# A Nanobody on the Face of Profilin: Reading an Interface Residue by Residue

A tyrosine on a helix is a two-sided partner: its ring welcomes greasy or aromatic neighbors, while its hydroxyl can hydrogen-bond. One such tyrosine stands at the center of the site studied here, on profilin from the mold *Aspergillus terreus*. Profilins are small proteins best known for binding actin. The binder is a nanobody, a single antibody domain that grips its target mainly through three loops, CDR1, CDR2 and CDR3.

Structures and binding outcomes alike are computed here by a structure prediction model; none has been measured in a laboratory.

Target sequence: MGAHSAVWQAAIASHDLSGVEASSAGFTLSPQELSGIAAVYQDPTSGFTNGLTIGGEKFVAIKADDRSIYGKKGKEGIVVVKAKSCVMIAHHGESVQTTNAATVVENLVDYINKYS

Starting nanobody: QVQLQESGGGLVQAGGSLRLSCAASGRTDSVNAMGWFRQAPGKEREFVATIILIVGIAYYTDSVKGRFTISRDNAKNTVYLQMNSLKPDDTAVYYCAATEGPFRRYSSQELYAYWGQGTQVTVSS

Structure prediction before any mutation:
């Protein structure tokens, strides 16, 4: 498997963000954190203004639209991408740029959408 | 095109631990997920755990949650199943499986196109 280390931790949540369907080890998302993601999808300005909390850490949004939310905390970042059937949430470490992690997650979401 | 080689099975006392390994070779870049199934004598093969390789997201059957951990080593094209707090009911042949298919229906053995030969795990009481 030629998998990259671009993503530190990740989870798949239900499309309505009511719960986590699966995650990497140690990556815990509270109901409050999922609600925070939903709020940014409803009003992207809140992500730029208030940020969002993922895995107990606060990130400032640098991109937020109806599909994708990218956030930063120093050199760490998060990438949240909404697929047709789920939402993928990833957290990357300091050695990875957010745009590189975003490419991985966006491509996975495209794959999910292609195969329902 | 993808070959899977399991190792690490054996005999262990109840409450003990084993670590299974599955090394993938061949056209591994197309593999999206790898996982483990098991089959006890006289039973159907059942899902144990799987991991989405690029992002590390893991799925487990309920009976092993909290006791088993699936992990990956990207550099070695290898996945591991760390099995702790083993019970006699965990006795089975454990098969490594891999898929190039979609990330849905991870517990369905029909998703997985590639299979290892199996490794015996026996948990004595």
């Amino acid at each position: 498997m030629g998998a990259h280390s671009a993503v530190w931790q990740a989870a798949i949540a239900s499309h309505d963000l009511s719960g986590v369907e699966a995650s990497s080890a140690g990556f815990t998302l509270s109901p409050q954190e999922l609600s925070g993601i939903a709020a940014v999808y409803q009003d992207p300005t809140s992500g730029f203004t208030n940020g969002l909390t993922i895995g107990g850490e606060k990130f400032v949004a640098i991109k937020a639209d109806d599909r994708s939310i990218y956030g930063k905390k120093g050199k760490e970042g998060i990438v949240v991408v909404k697929a047709k059937s789920c939402v993928m949430i990833a957290h990357h470490g300091e050695s990875v740029q957010t745009t590189n992690a975003a490419t991985v997650v966006e491509n996975l979401v495209d794959y999910i959408n292609k195969y329902s | 095109q993808v070959q899977l080689q399991e190792s690490g099975g054996g005999l262990v006392q109840a409450g003990g631990s084993l670590r299974l390994s599955c090394a993938a070779s061949g056209r591994t870049d197309s593999v999206n997920a790898m996982g483990w199934f098991r089959q006890a004598p006289g039973k159907e093969r059942e899902f144990v755990a799987t991991i989405i390789l690029i992002v590390g997201i893991a799925y487990y059957t309920d009976s092993v949650k909290g006791r088993f951990t699936i992990s990956r080593d990207n550099a070695k094209n290898t996945v591991y199943l760390q099995m702790n707090s083993l019970k006699p009911d965990d006795t089975a042949v454990y098969y490594c499986a891999a898929t190039e298919g979609p990330f849905r229906r991870y517990s369905s053995q029909e998703l997985y196109a590639y299979w290892g030969q199996g490794t015996q795990v026996t948990v004595s009481s």

Both chains are numbered sequentially from the first residue shown. The central tyrosine is the target's Y111. In the starting model, the side chain of binder N32 hydrogen-bonds to it, as do the backbones of E100 and G101. The target's helices also offer V104, L108, I112 and Y115. Beside them, strands present a small, greasy patch made of A10, A11, I12 and A22, with S23 at its edge. Binder I57 sits on that patch, and its neighbor A58 pairs backbone to backbone with S23. The starting design is the first current lead, and each step changes one or two residues of whichever design then holds that place.

## CDR1 beside Y111

The first step makes the mutation N to G at position 32. N32 lies in CDR1, and its side chain hydrogen-bonds to the target's Y111. The effect of N to G at position 32 on binding is predicted to be detrimental. The model finds no reliable placement for G32 at the interface. Glycine has no side chain with which to replace the lost hydrogen bond, which probably contributes. The current lead keeps N32.

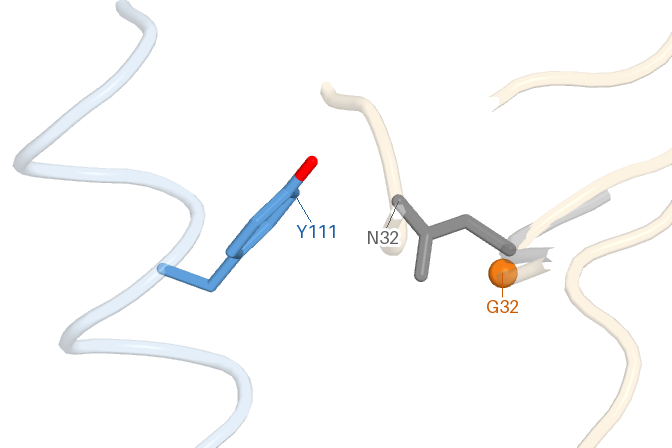
N to G at position 32, with the old side chain in gray, the new residue in orange and the target's Y111 in blue. Dashes in these pictures mark polar contacts in a single prediction; only those that persist from model to model count as bonds in the text.

## CDR2 over the strands

The next step turns to CDR2, with I to L at position 57. I57 rests against the target's A10, A11, I12, A22 and S23. Upon I to L at position 57, the complex with the target is predicted to form far less readily. No dependable pose emerges for L57. Leucine and isoleucine are equally greasy and equal in size but branch differently, so the patch may be sensitive to side-chain shape. I57 stays in the current lead.

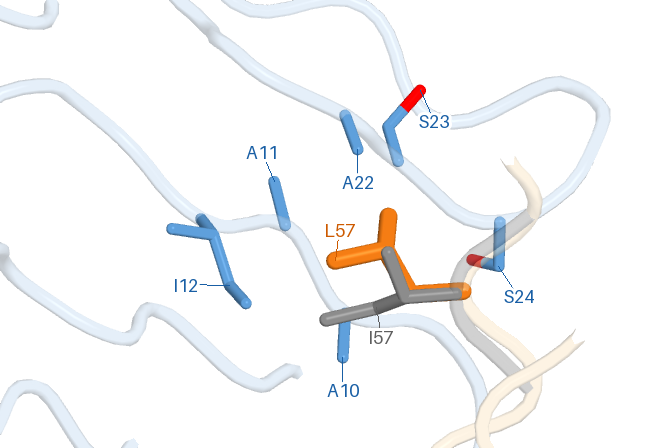
I to L at position 57, with the variant laid onto the earlier design's pose, near the target's A10, A11, I12, A22, S23 and S24.

## CDR3 against the helices

Two mutations now come together: D to F at position 29 in CDR1, and P to F at position 102 in CDR3. D29 has no steady contact with the target, while P102 lies against Y115. Computed for the pair: tighter predicted binding to the target. F29 still makes no steady contact, but F102 reaches M88, L108, Y111 and I112. Elsewhere, V55 gains contact with M88, and the R104 side chain hydrogen-bonds to the backbone of S85, while F103 gives up L108 and I112. A large aromatic ring suits such greasy surroundings, which may explain the gain, though the two mutations were not tested apart. Both are carried forward.

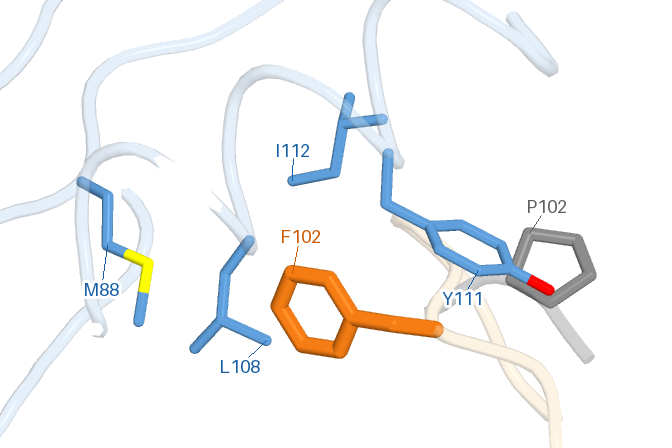
P to F at position 102, with the old binder laid onto the new pose, beside the target's M88, L108, Y111 and I112.

The following step changes F to Y at position 103, next door in CDR3. In the current lead, F103 makes only marginal contact with Y111. For the binder in complex with the target, the F to Y variant at position 103 is predicted to be an affinity-enhancing change. Y103 settles against Y115, although V55 loses its contact with L108. Tyrosine keeps the aromatic ring and adds a polar hydroxyl, a mixed character that plausibly suits a neighborhood of target tyrosines. Y103 joins the current lead.

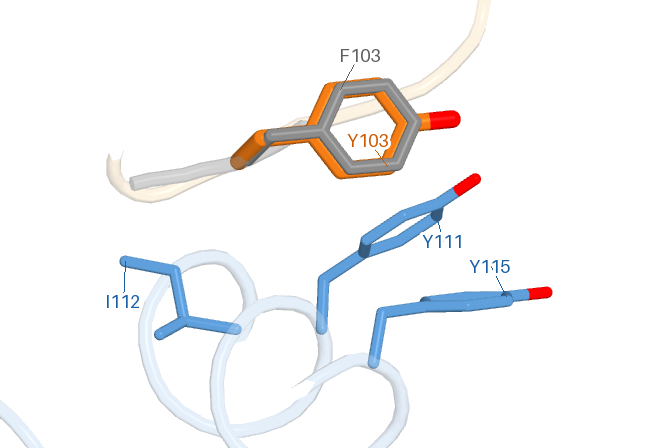
F to Y at position 103, shown with the target's Y111, I112 and Y115.

## CDR3 beside E21 and the S85 loop

One residue further along CDR3, the mutation is R to H at position 104. R104 forms a salt bridge with the target's E21, hydrogen-bonds to the backbone of S85, and lies against S85 and C86. The effect of R to H at position 104 on binding is predicted to be favorable. H104 hydrogen-bonds to both E21 and S85 and remains against S85 and C86. Histidine is smaller than arginine yet still polar, so it may fit here without giving up the polar links, but the contacts alone do not fully explain the gain. H104 is carried forward.

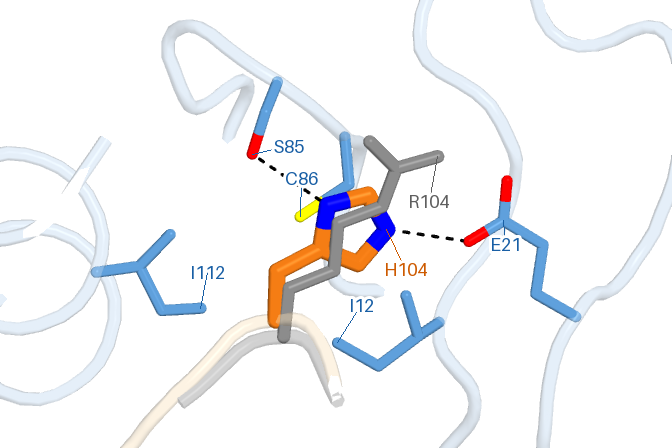
R to H at position 104, near the target's I12, E21, S85, C86 and I112.

## The CDR2 rim and the helix side

This step pairs A to Y at position 58 in CDR2 with Y to F at position 103 in CDR3. A58 shares a backbone-to-backbone hydrogen bond with S23, and Y103 lies against Y111 and Y115. Upon these two mutations together, the complex with the target is predicted to form less readily. Y58 keeps the backbone bond and adds contacts with S24 and A25, while F103 touches the same two tyrosines as before. The backbones of V55 and G56 even gain hydrogen bonds to S24. The contact list therefore does not explain the loss, and the pair cannot be divided into separate effects. The current lead keeps A58 and Y103.

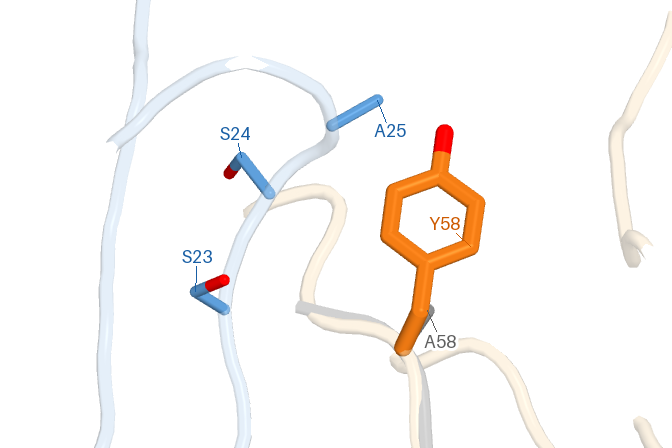
A to Y at position 58, beside the target's S23, S24 and A25.

Two more CDR2 mutations arrive together: I to V at position 52 and I to L at position 54. I52 has no steady contact with the target, and I54 lies against V104. Computed for this pair: tighter predicted binding to the target. V52 still makes no steady contact, and L54 now only grazes V104. Both changes swap one greasy side chain for another, and nothing in the contacts accounts for the improvement. V52 and L54 enter the current lead together.

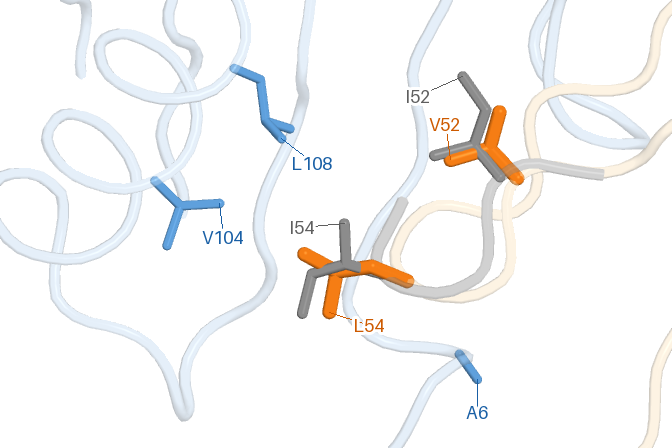
I to V at position 52 and I to L at position 54, with the target's A6, V104 and L108.

Position 57 is revisited with I to H. I57 still covers A10, A11, I12, A22 and S23. For the binder in complex with the target, the I to H variant at position 57 is predicted to be a strongly affinity-reducing change. H57 finds no trustworthy position. Histidine is polar, a likely mismatch for a patch lined mostly by alanine and isoleucine. The current lead retains I57.

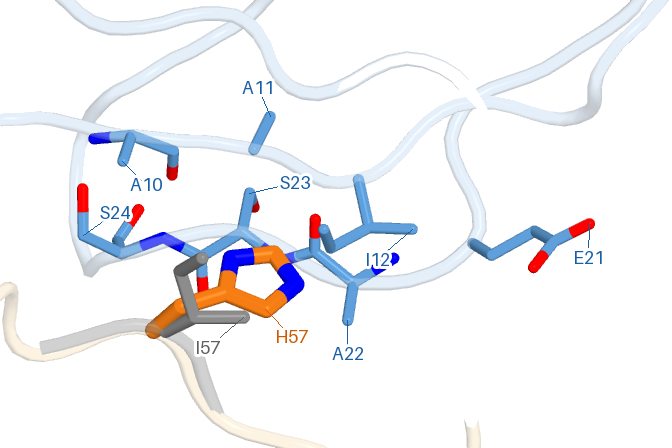
I to H at position 57, with the variant laid onto the earlier design's pose, near the target's A10, A11, I12, E21, A22, S23 and S24.

## The CDR3 loop beside Y115

The mutation here is G to R at position 101. G101 makes only slight contact with Y111. The effect of G to R at position 101 on binding is predicted to be about neutral. R101 reaches Y115, while Y103 loses its contact with Y111. One contact gained against one lost may explain the near balance. G101 remains in the current lead.

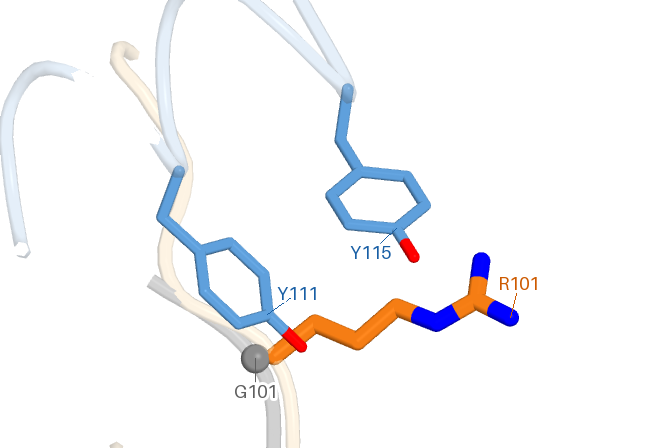
G to R at position 101, near the target's Y111 and Y115.

## CDR2 and CDR3 around the strands

The next step joins V to Y at position 55 in CDR2 with R to H at position 105 in CDR3. V55 lies against W8 and A10, and R105 forms a salt bridge with E21. Upon these paired mutations, the complex with the target is predicted to form far less readily. Y55 keeps W8 and A10, adds M88 and L108, and gains a backbone hydrogen bond to S24. H105, however, hardly meets E21, and I57 loses A11 and I12. The weakened charge pairing is one possible cause, but neither mutation can be blamed alone. V55 and R105 stay.

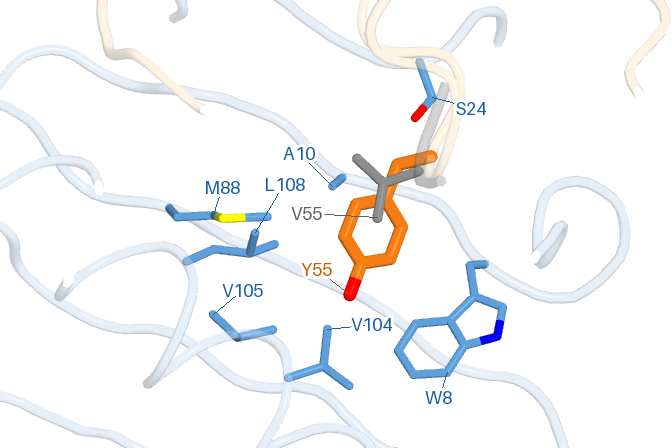
V to Y at position 55, with the target's W8, A10, S24, M88, V104, V105 and L108.

## The aromatic contact of CDR3

G to V at position 101 is now combined with F to W at position 102. G101 touches Y111 only lightly, whereas F102 lies against M88, L108, Y111 and I112. Computed for the combination: much weaker predicted binding to the target. Neither V101 nor W102 receives a reliable placement. Tryptophan is bulkier than phenylalanine and may not fit the same space, although V101 could equally be responsible. The current lead is unchanged.

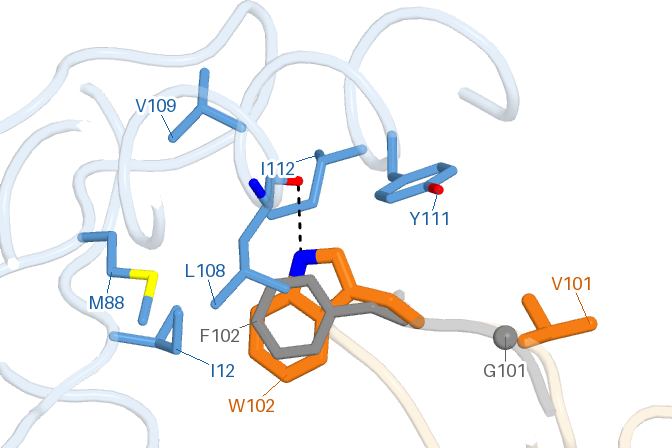
G to V at position 101 and F to W at position 102, near the target's I12, M88, L108, V109, Y111 and I112.

Position 102 is next changed alone, from F to S, with the same four target contacts at stake. For the binder in complex with the target, the F to S variant at position 102 is predicted to be a strongly affinity-reducing change. S102 has no dependable pose. Serine is small and polar, so it probably cannot replace the greasy surface of the ring. F102 stays in the current lead.

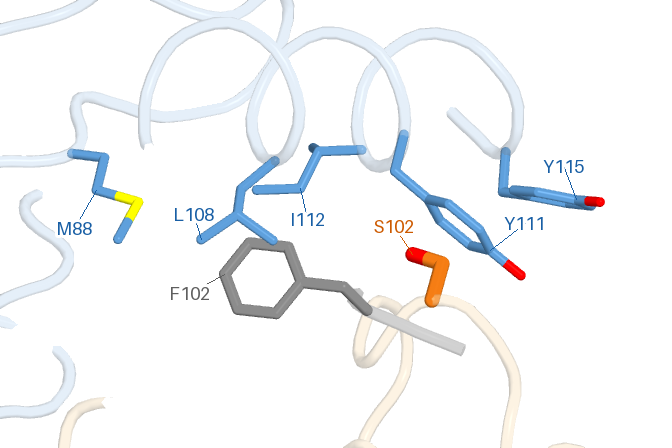
F to S at position 102, with the variant laid onto the earlier design's pose, beside the target's M88, L108, Y111, I112 and Y115.

## CDR2 on the alanine patch

At position 57 the mutation is now I to A, again beneath the contacts with A10, A11, I12, A22 and S23. The effect of I to A at position 57 on binding is predicted to be strongly detrimental. The model cannot place A57 with confidence. Alanine is greasy but small, and likely leaves much of the patch uncovered. I57 is kept.

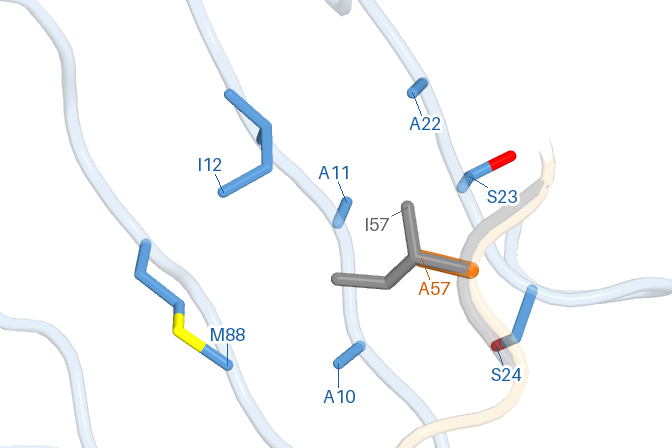
I to A at position 57, with the variant laid onto the earlier design's pose, near the target's A10, A11, I12, A22, S23, S24 and M88.

## The CDR3 shoulder and the tyrosines

E to S at position 100 alters a CDR3 residue that only skims Y111. Upon E to S at position 100, the complex with the target is predicted to form about as readily. S100 makes the same faint contact, so the side chain's charge seems to matter little here. The current lead keeps E100.

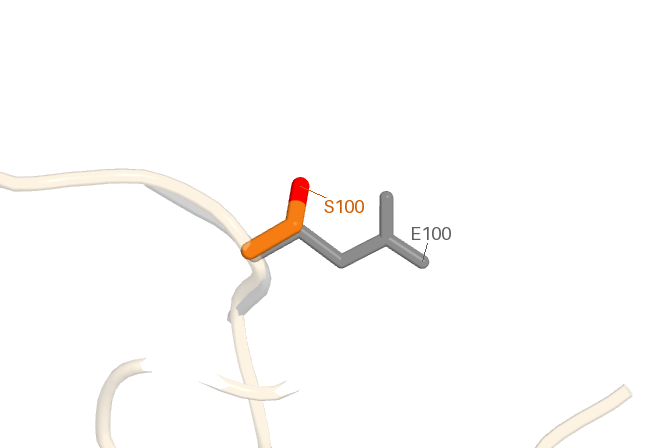
E to S at position 100, where no target residue is close enough to be drawn.

Y to E at position 103 replaces a ring that lies against Y111 and Y115. Computed for Y to E at position 103: much weaker predicted binding to the target. E103 only brushes Y115. L54 gains V104, but F102 loses M88 and I112, and R105 loses its salt bridge with E21. Glutamate brings a negative charge and no ring, a probable mismatch with the two tyrosines. Y103 stays.

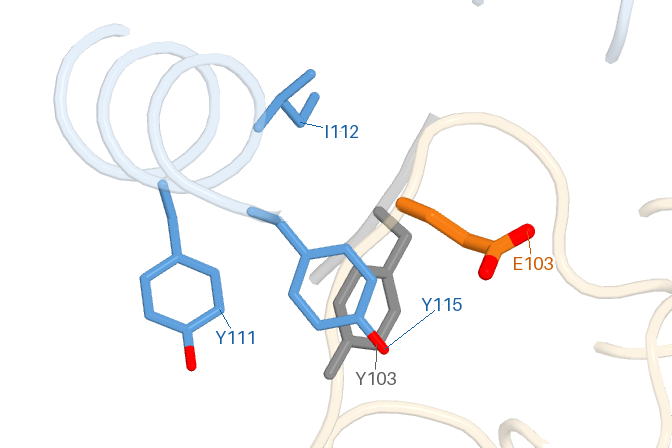
Y to E at position 103, with the target's Y111, I112 and Y115.

## The complete interface

The overall best is the design that took up F29 and F102, then Y103, then H104, and then V52 and L54. It is predicted to bind far better than the starting nanobody, and its modelled interface is confident.

Final nanobody: QVQLQESGGGLVQAGGSLRLSCAASGRTFSVNAMGWFRQAPGKEREFVATIVLLVGIAYYTDSVKGRFTISRDNAKNTVYLQMNSLKPDDTAVYYCAATEGFYHRYSSQELYAYWGQGTQVTVSS

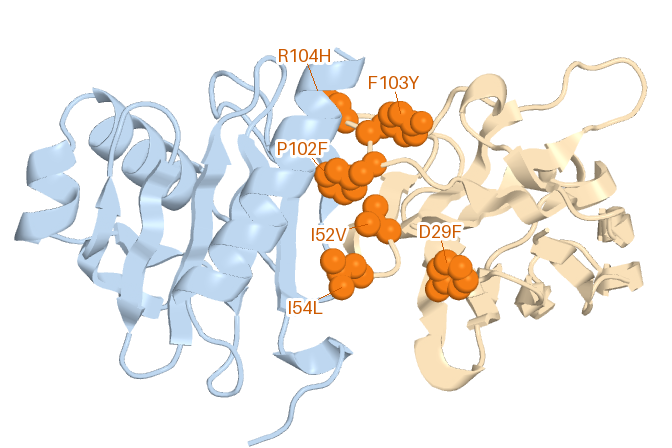
The whole final complex, with the target in pale blue, the binder in pale orange and the side chains that differ from the start as orange spheres.

## What this target wants from a binder

The predictions favor a binder that covers two greasy areas and adds polar links between them. On the strands, position 57 wants isoleucine: leucine, histidine and alanine are each predicted to cost a great deal, so similar greasiness is not enough. Beside it, A58 supplies a backbone bond to S23, and Y59 lies against A22. A tyrosine at 58 was tried only alongside another change, so its own cost is unknown.

Against the helices, position 102 favors phenylalanine. Serine is predicted to fail there, and tryptophan did poorly only in company with a mutation at 101. Position 103 favors tyrosine, and a negative charge is best avoided. Phenylalanine looks weaker there, though one of its two comparisons included a second mutation.

Near E21, the model favors histidine at 104 and pairs R105 with the acid. Keeping both is prudent, as is keeping V55, although positions 55 and 105 were changed only together. N32 also seems worth keeping, since glycine there was predicted to weaken the starting design. Positions 100 and 101 look more forgiving: serine at 100 and arginine at 101 changed little, while valine at 101 remains unresolved. The benefits seen with the changes at 29, 52 and 54 came in pairs, without steady contacts to explain them, and deserve the most caution.